# Antibody variants against a winged helix DNA-binding domain-containing protein

The target is a winged helix DNA-binding domain-containing protein, or possibly one domain of it: MSGPLGDLDPVLTPPKRLAALAVLSNATTTDFTFLRDHLAVSDSDLSKQMAVLIDAEYVTATKSRGRGGSTTYKITRAGRNAFENHKRALERLIAG

The starting antibody Fv, with VH and VL each numbered sequentially, is: VH: QVQLQESGPGLVKPSETLSLTCTVSGFSPSTKFIHWVRQAPGKGLEWLGVIKGENITEYNTPFTSRLTISVDTSKNQFSLKLSSVTAADTAVYYCARMDNLSFVHWGQGTLVTVSS VL: EIVLTQSPDFQSVTPKEKVTITCRASQSVDDSLHWYQQKPDQSPKLLIKHATTLQSGIPSRFSGSGSGTDFTLTINSLEAEDAATYYCQQSDDKPFTFGQGTKLEIK

The predicted pose of the binder on its target:
Amino acid sequence: MSGPLGDLDPVLTPPKRLAALAVLSNATTTDFTFLRDHLAVSDSDLSKQMAVLIDAEYVTATKSRGRGGSTTYKITRAGRNAFENHKRALERLIAG
Amino acid sequence: QVQLQESGPGLVKPSETLSLTCTVSGFSPSTKFIHWVRQAPGKGLEWLGVIKGENITEYNTPFTSRLTISVDTSKNQFSLKLSSVTAADTAVYYCARMDNLSFVHWGQGTLVTVSS
Amino acid sequence: EIVLTQSPDFQSVTPKEKVTITCRASQSVDDSLHWYQQKPDQSPKLLIKHATTLQSGIPSRFSGSGSGTDFTLTINSLEAEDAATYYCQQSDDKPFTFGQGTKLEIK
């Protein structure tokens, strides 16, 4: 559907995914524990939300075997562009 | 269990439209991007474009005026149409799926020859 | 667009020896560089993802290194089944691009 709502990215409309990508847009790397605690979500909820971002090709994940199997997330160029575009779409929507 | 299968005509006449289908199984077409890549005989790999769902497409620059990628989620099928073909479009065409931004899953490819 | 240049284009190699293939990107792709093996009449097969991570099911004689613009695929102790063409590919920026390929043959 076109119009102001049509400019919003449905991947980033849920607040948890928007917040996750906002954190990643500002950080060099972010691990699972930090992001979980920052967003105040459960392990399973974070995993579910990040899987959607990975499937959208906005985020990649790397696991470390030597440090308790921690997961590190990294924003992609497409994810950074999508975040900025979604941000602009929200600003237009709010401005009326 | 993820499977991709290309199909289409082996021969297409110059100036006509090349049409291919990629049938997928083991995942929902609405949840993953499907990419198209081609390889001219004896040559390297060339990325053509990508689709997720009905509205998210991106095409490699040389193909933006000729290439259409679409999806029929009810049939688990992705389609590629390339218009105004020439001999330079002769290639094996692959559909592929990325996991974590690397091409883990490939179809077997289908050769399309452009010849009069 | 990001150009990937592989070296060498062709190499004839004795079994059990070490093989090194390089890929140079025209601009930084960080670690968004992947390696594929392709045998005649087959689809490409992912070997190394994100510059250094071995794909599940790939023999440990394959390894990858590098970041930014300079990347290396290494085959330690080449086997006869490794005769193939090898491609690097970047997923940092669309359009995604492949190197021109490196063909390995067994002496």
């Amino acid at each position: 559907m076109s119009g102001p709502l049509g400019d919003l990215d449905p991947v980033l409309t849920p607040p948890k995914r928007l917040a996750a990508l906002a954190v990643l847009s500002n950080a060099t790397t972010t691990d699972f524990t930090f992001l979980r605690d920052h967003l105040a979500v459960s392990d399973s909820d974070l995993s579910k939300q990040m899987a959607v971002l990975i499937d959208a090709e906005y985020v990649t994940a790397t696991k470390s075997r030597g440090r308790g199997g921690s997961t590190t997330y990294k924003i992609t160029r497409a994810g950074r562009n999508a975040f900025e575009n979604h941000k602009r779409a929200l600003e237009r929507l709010i401005a009326g | 269990q993820v499977q991709l299968q290309e199909s289409g005509p082996g021969l297409v006449k110059p100036s006509e439209t090349l049409s291919l289908t990629c049938t997928v199984s083991g995942f929902s077409p609405s949840t993953k991007f499907i990419h198209w890549v081609r390889q001219a005989p004896g040559k390297g790999l060339e990325w053509l474009g990508v689709i997720k769902g009905e509205n998210i497409t991106e095409y490699n620059t040389p193909f933006t005026s000729r290439l259409t990628i679409s999806v029929d989620t009810s049939k688990n099928q992705f389609s590629l149409k390339l218009s105004s073909v020439t001999a330079a479009d002769t290639a094996v065409y692959y559909c592929a799926r990325m996991d974590n931004l690397s091409f883990v899953h490939w179809g077997q490819g289908t050769l399309v020859t452009v010849s009069s | 667009e990001i150009v990937l240049t592989q070296s060498p284009d062709f190499q004839s190699v004795t079994p059990k020896e070490k093989v090194t293939i390089t890929c140079r990107a025209s601009q930084s792709v960080d670690d968004s560089l992947h390696w594929y093996q392709q045998k005649p009449d087959q689809s490409p097969k992912l070997l190394i993802k994100h510059a250094t991570t071995l794909q599940s099911g790939i023999p440990s004689r394959f390894s990858g290194s590098g970041s930014g613009t300079d990347f290396t695929l290494t085959i330690n102790s080449l086997e006869a089944e490794d005769a193939a063409t090898y491609y690097c590919q970047q997923s940092d920026d669309k359009p995604f691009t492949f190197g021109q390929g490196t063909k390995l043959e067994i002496k």

All structures and binding outcomes here are computed predictions, with no affinity measurements behind them.

## 1. VL D93T

VL D93, in CDR-L3, lies against target R77 and forms a salt bridge with it. With threonine in its place, predicted binding is essentially unchanged, and the starting design remains the parent.

The threonine hydrogen-bonds to R77, while neighboring VL D92 loses its backbone hydrogen bond to that arginine. A neutral polar group seems able to stand in for the charge at VL 93.

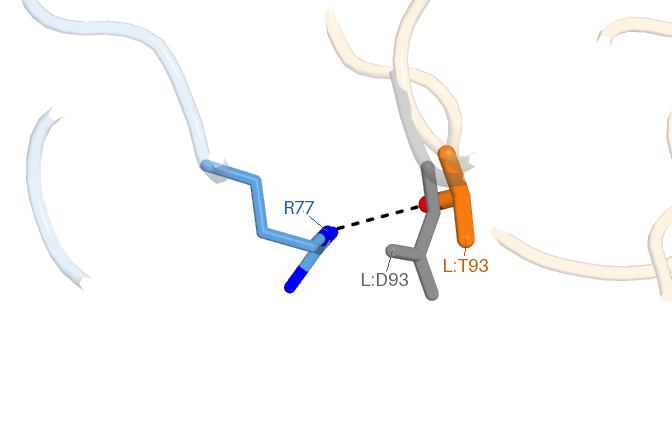
VL D93T beside target R77, with the old side chain gray, the new one orange and the target residue blue. Throughout, dashed lines are the polar contacts of just the one model drawn; the text follows the consensus of the predictions, so the two can differ.

## 2. VL D31G

This edit removes the side chain of VL D31, a CDR-L1 aspartate salt-bridged to target K74. Predicted binding is weaker, so the aspartate stays.

The variant has no reliably modelled position on the target. Lost attraction to the lysine may contribute, as may the extra flexibility glycine gives a loop.

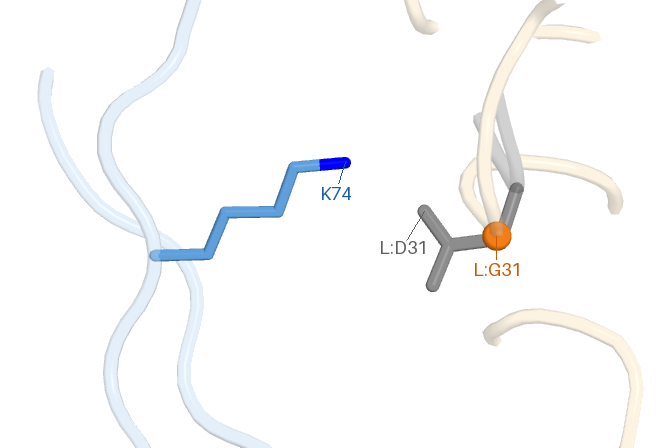
VL D31G shown with target K74.

## 3. VH T31Y with VL D31A, H50D and K94Q

In the parent, VH T31 grazes target D55, VL D31 pairs with target K74, VL H50 rests on target T60, and VL K94 just reaches target E57. The variant scores far below the parent and is set aside.

No dependable complex emerges, and no single edit can be blamed. Together they plausibly disturb both charge pairing and fit across several loops.

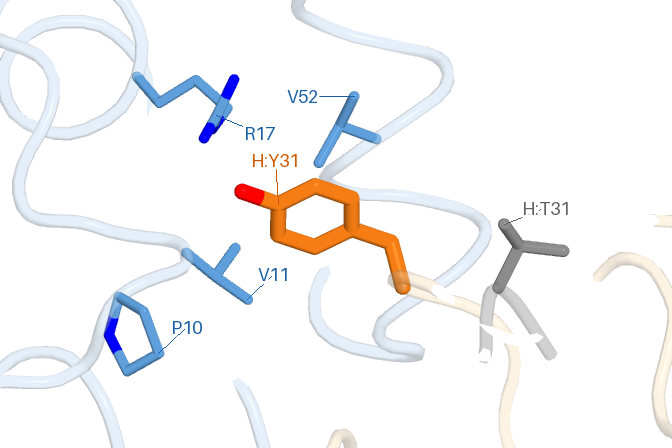
VH T31Y with target P10, V11, R17 and V52.

## 4. VH L101Y with VL D30S, D92E and D93M

VH L101, in CDR-H3, nestles against target E57, T60 and T76. VL D30 forms a salt bridge with target K74, while VL D92 and D93 both engage target R77. Predicted binding is much weaker with these edits, and none is kept.

The new contacts are uncertain. Tyrosine may crowd the leucine's site, and removing two acids while lengthening a third may spoil the charge pairing, but these effects cannot be separated.

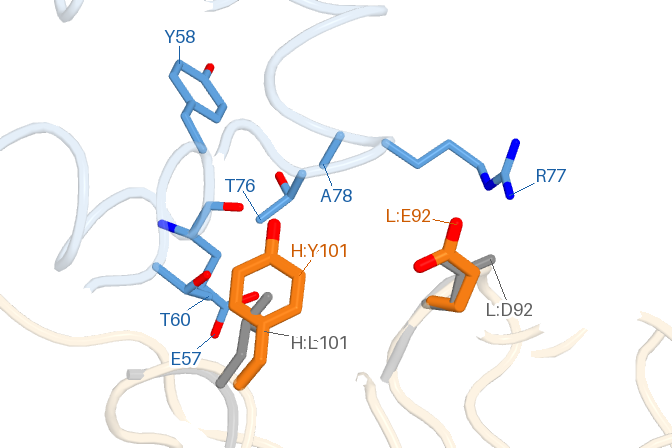
VH L101Y and VL D92E, overlaid on the parent's pose, with target E57, Y58, T60, T76, R77 and A78.

## 5. VL D92S

Serine replaces VL D92, which holds target R77 through a salt bridge and a backbone hydrogen bond. This variant falls far below the parent and is dropped.

It has no convincing bound arrangement. Since variant 1 loses the backbone bond without penalty, the carboxylate is probably what matters, and a short, neutral serine cannot supply its charge.

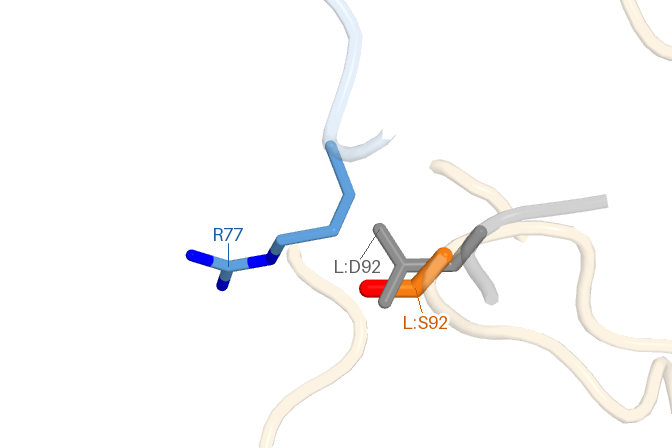
VL D92S next to target R77.

## 6. VH G53I

VH G53, in CDR-H2, makes no lasting contact with the target. With isoleucine here, predicted binding is stronger, and the variant becomes the parent.

The isoleucine meets target V11, and adjacent VH E54 now leans on target P10. The gain likely comes from covering a nonpolar patch of target loop that glycine has no side chain to reach.

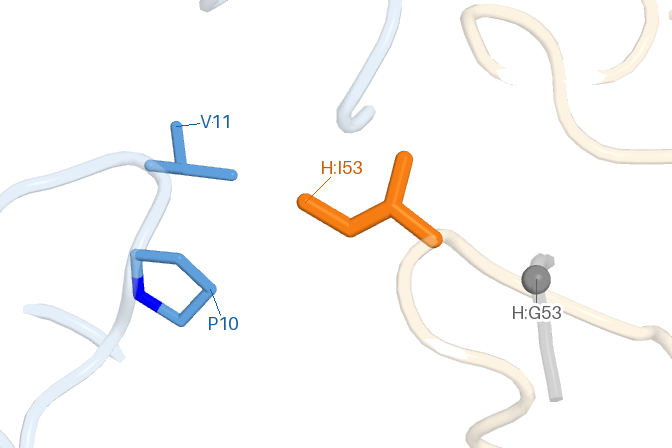
VH G53I with target P10 and V11.

## 7. VL H50S

In CDR-L2, VL H50 sits against target T60. Exchanging it for serine makes predicted binding much weaker, so histidine is retained.

The antibody can no longer be placed with confidence. Serine may be too small to fill the ring's space, whether that bulk supports the target directly or steadies the nearby antibody loops.

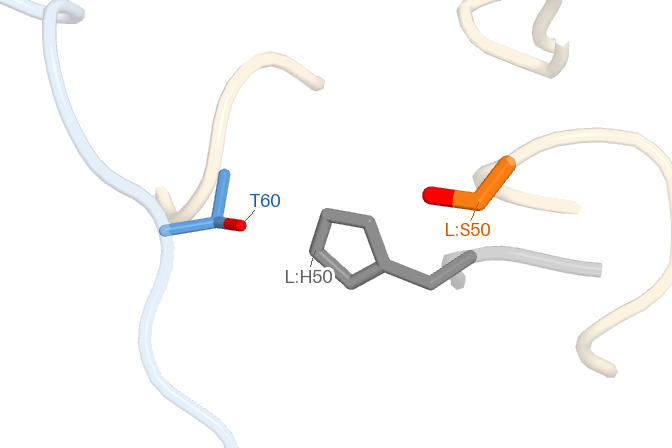
VL H50S alongside target T60.

## 8. VH K32M

VH K32, in CDR-H1, lies along target D55 and forms a salt bridge with it. Methionine has a similar length but no charge. The variant scores far below the parent, which keeps its lysine.

No trustworthy pose is available to explain why. Losing the salt bridge may matter if a flexible, neutral chain offers nothing in return, though one substitution cannot show that charge is required.

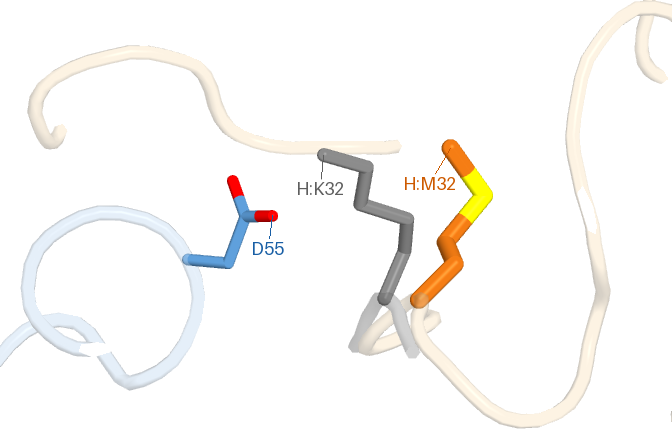
VH K32M shown with target D55.

## 9. VH T31Y, K32N, F33N and L101Y

VH T31 brushes target D55, VH K32 pairs with that same aspartate, and VH F33 covers target A56 and E57. VH L101 contacts target E57, T60 and T76. Predicted binding is far weaker after the combined change, and the parent stands.

The modelled complex is too uncertain to interpret. VH T31Y and L101Y have each appeared in another low-scoring combination, which makes them suspect without isolating either.

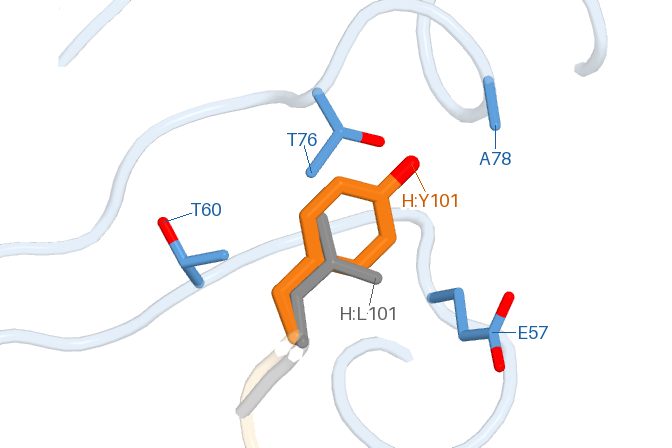
VH L101Y among target E57, T60, T76 and A78.

## 10. VH I53F

The isoleucine at VH 53, which touches target V11, becomes phenylalanine. This variant scores above the parent and takes its place.

The ring keeps the V11 contact and extends to target A56. Elsewhere, VH N100 gains contact with target I54, while VH E54 loses its packing against target P10. A broader hydrophobic side chain probably covers more of this patch.

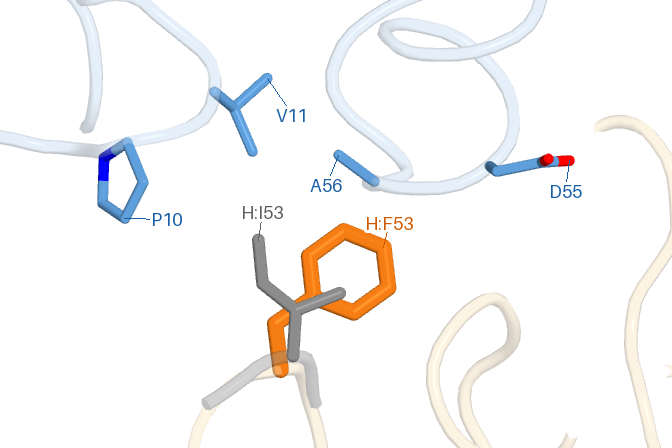
VH I53F with target P10, V11, D55 and A56.

## 11. VH N100F

VH N100, in CDR-H3, fits against target I54, T60 and A61 and hydrogen-bonds to the backbone of A61, part of a strand. Phenylalanine here gives much weaker predicted binding and is not carried forward.

The antibody adopts a different pose, with the new ring against target D9. Phenylalanine's side chain cannot make the hydrogen bond and is probably too bulky for the original site.

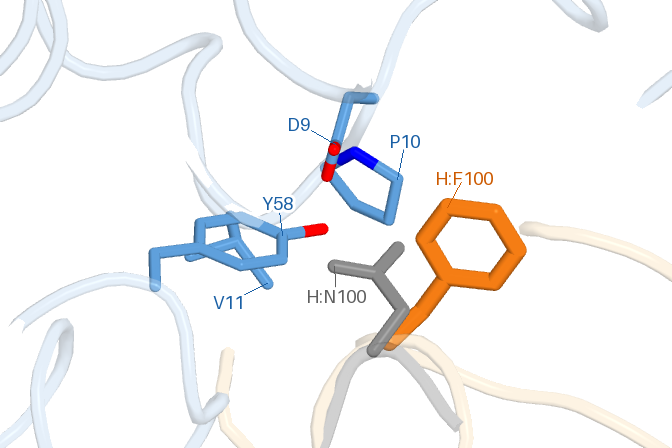
VH N100F, with the parent overlaid on the new pose, near target D9, P10, V11 and Y58.

## 12. VH H35Y and N100V with VL D93F and F96W

VH H35 hydrogen-bonds to target E57, which VL F96 only skims. VH N100 bonds to the target A61 backbone, and VL D93 pairs with target R77. The variant lands far below the parent and is discarded.

Its placement is unresolved. Replacing several polar partners with larger or greasier groups plausibly disrupts their bonding, although each edit's share is unknown.

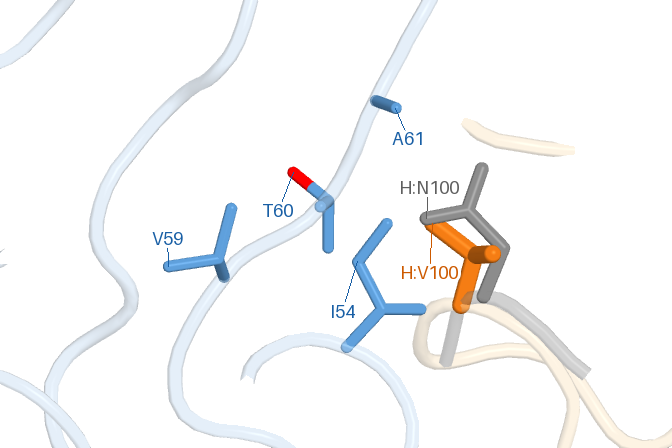
VH N100V, overlaid on the parent's pose, with target I54, V59, T60 and A61.

## 13. VH I56K

Lysine replaces VH I56, a CDR-H2 residue with no consistent target contact. Predicted binding is stronger, making this the new parent.

The lysine only grazes target G6, and VH E54 regains its contact with target P10. These small changes do not clearly explain the gain, though lysine may suit an exposed position better than isoleucine does.

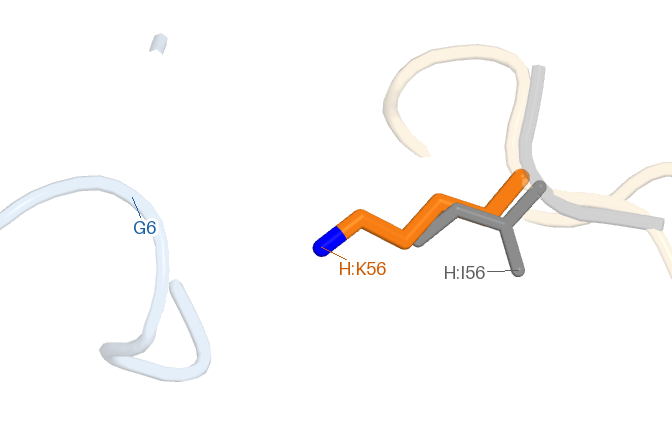
VH I56K near target G6.

## 14. VH F53I

In the current parent, VH F53 lies against target V11, D55 and A56. Returning it to isoleucine makes predicted binding weaker, so phenylalanine stays.

Isoleucine touches target P10 and V11 but gives up D55 and A56. A salt bridge this parent makes between VL K94 and target E57 also disappears. As in variant 10, the ring's longer reach appears useful in these surroundings.

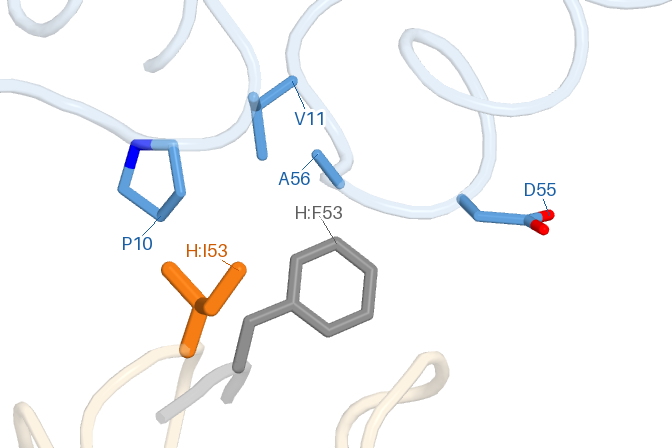
VH F53I with target P10, V11, D55 and A56.

## 15. VL T52I

VL T52 belongs to CDR-L2 and has no persistent contact with the target. The isoleucine variant scores about level with the parent and is not adopted.

Isoleucine finds no regular partner either, which probably explains why the added hydrophobicity makes little difference.

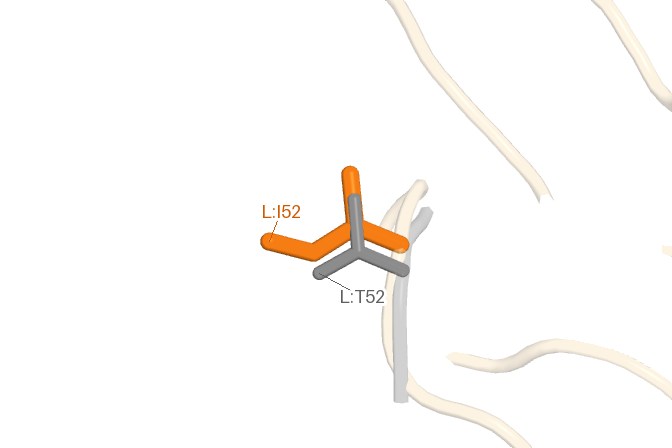
VL T52I, with no target residue near enough to draw.

## 16. VH F33N, F53I, E54G and L101M

VH F33 covers target A56 and E57, while VH F53 spans target V11, D55 and A56. VH E54 rests on target P10, and VH L101 meets target E57, T60 and T76. Together the edits give stronger predicted binding, and all four pass into the parent.

VH N33 now hydrogen-bonds to E57 and to the A56 backbone. VH I53 reaches the same residues the ring did, VH G54 merely brushes P10, and VH M101 preserves the leucine's contacts. VH M98 also settles against E57, although the VL K94 salt bridge to it is lost.

The new hydrogen bonds are an appealing explanation, but no edit can take the credit alone. Context evidently matters: VH F53I scores below its parent by itself, and VH F33N also appears in low-scoring variant 9.

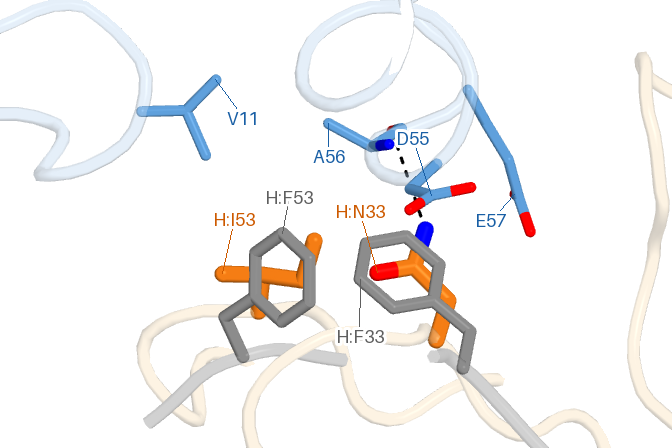
VH F53I and F33N with target V11, D55, A56 and E57.

## 17. VL H50Y

In this parent, VL H50 makes only glancing contact with target T60. Tyrosine leaves predicted binding about the same, and the parent is kept.

The new ring touches T60 just as lightly. Set beside the serine result, this suggests that ring-sized bulk matters more than histidine itself. VL D31 also loses its salt bridge to target K74, so that bridge may be dispensable here.

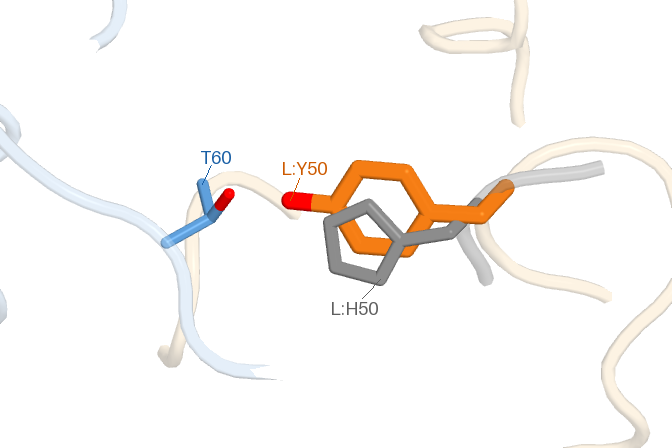
VL H50Y beside target T60.

## 18. VH K32F

Phenylalanine replaces VH K32, which still lies against target D55 and pairs with its charge. The variant scores on a par with the parent, so lysine remains.

The ring contacts D55 without a salt bridge. VH N100 gains contact with target I54, and VH I53 loses contact with D55. Positive charge is therefore not essential in this setting. A ring may compensate through packing where methionine does not, but the two edits are made in different parents.

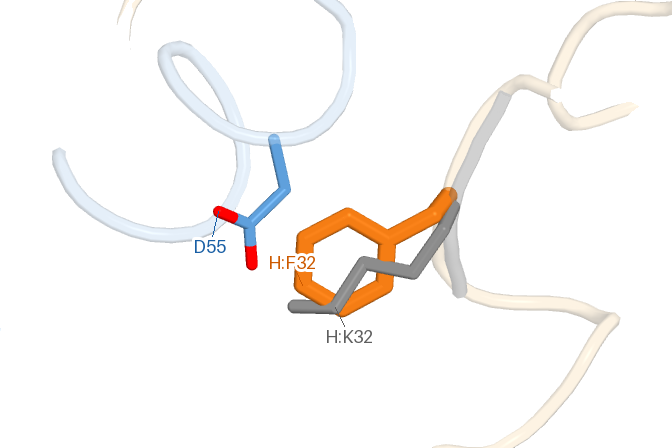
VH K32F next to target D55.

## What the predictions favor

The best design overall is variant 16, with predicted binding far stronger than that of the start. It carries VH F33N, G53I, E54G, I56K and L101M, with VL unchanged.

Its sequence is: VH: QVQLQESGPGLVKPSETLSLTCTVSGFSPSTKNIHWVRQAPGKGLEWLGVIKIGNKTEYNTPFTSRLTISVDTSKNQFSLKLSSVTAADTAVYYCARMDNMSFVHWGQGTLVTVSS VL: EIVLTQSPDFQSVTPKEKVTITCRASQSVDDSLHWYQQKPDQSPKLLIKHATTLQSGIPSRFSGSGSGTDFTLTINSLEAEDAATYYCQQSDDKPFTFGQGTKLEIK

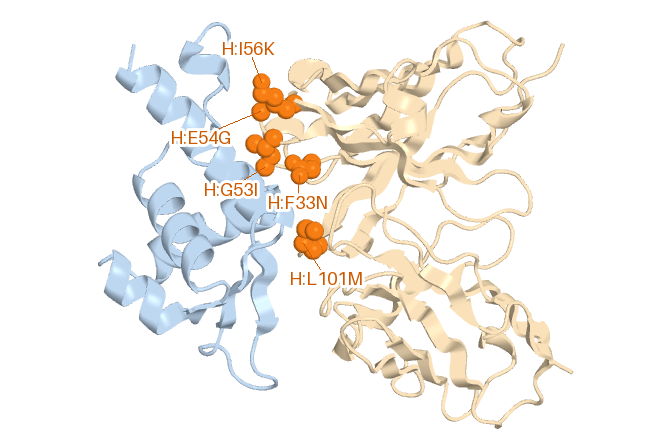
The whole final complex, with the target pale blue, the antibody pale orange and side chains that differ from the start as orange spheres.

The predictions favor acidic VL residues facing the target's basic ones: VL D30 and D31 at K74, and VL D92 and D93 at R77. The case is strongest for aspartate at VL 92, whereas VL 93 also accepts threonine. Near target T60, VL 50 does best with a ring, either histidine or tyrosine.

On VH, they favor compact hydrogen-bonding groups: N100 at the target A61 backbone and, in the best combination, N33 and H35 around target E57. VH 53 calls for a hydrophobic side chain over target V11 and A56, with isoleucine or phenylalanine depending on its neighbors. Leucine or methionine fits VH 101, lysine is preferred to isoleucine at VH 56, and VH 32 can meet target D55 with lysine or, in the final design, phenylalanine.

The single edits to avoid, by these predictions, are serine at VL 50 or 92, glycine at VL 31, methionine at VH 32 and phenylalanine at VH 100. Tyrosine at VH 31 or 101 also deserves caution, though the evidence against it comes only from combined edits.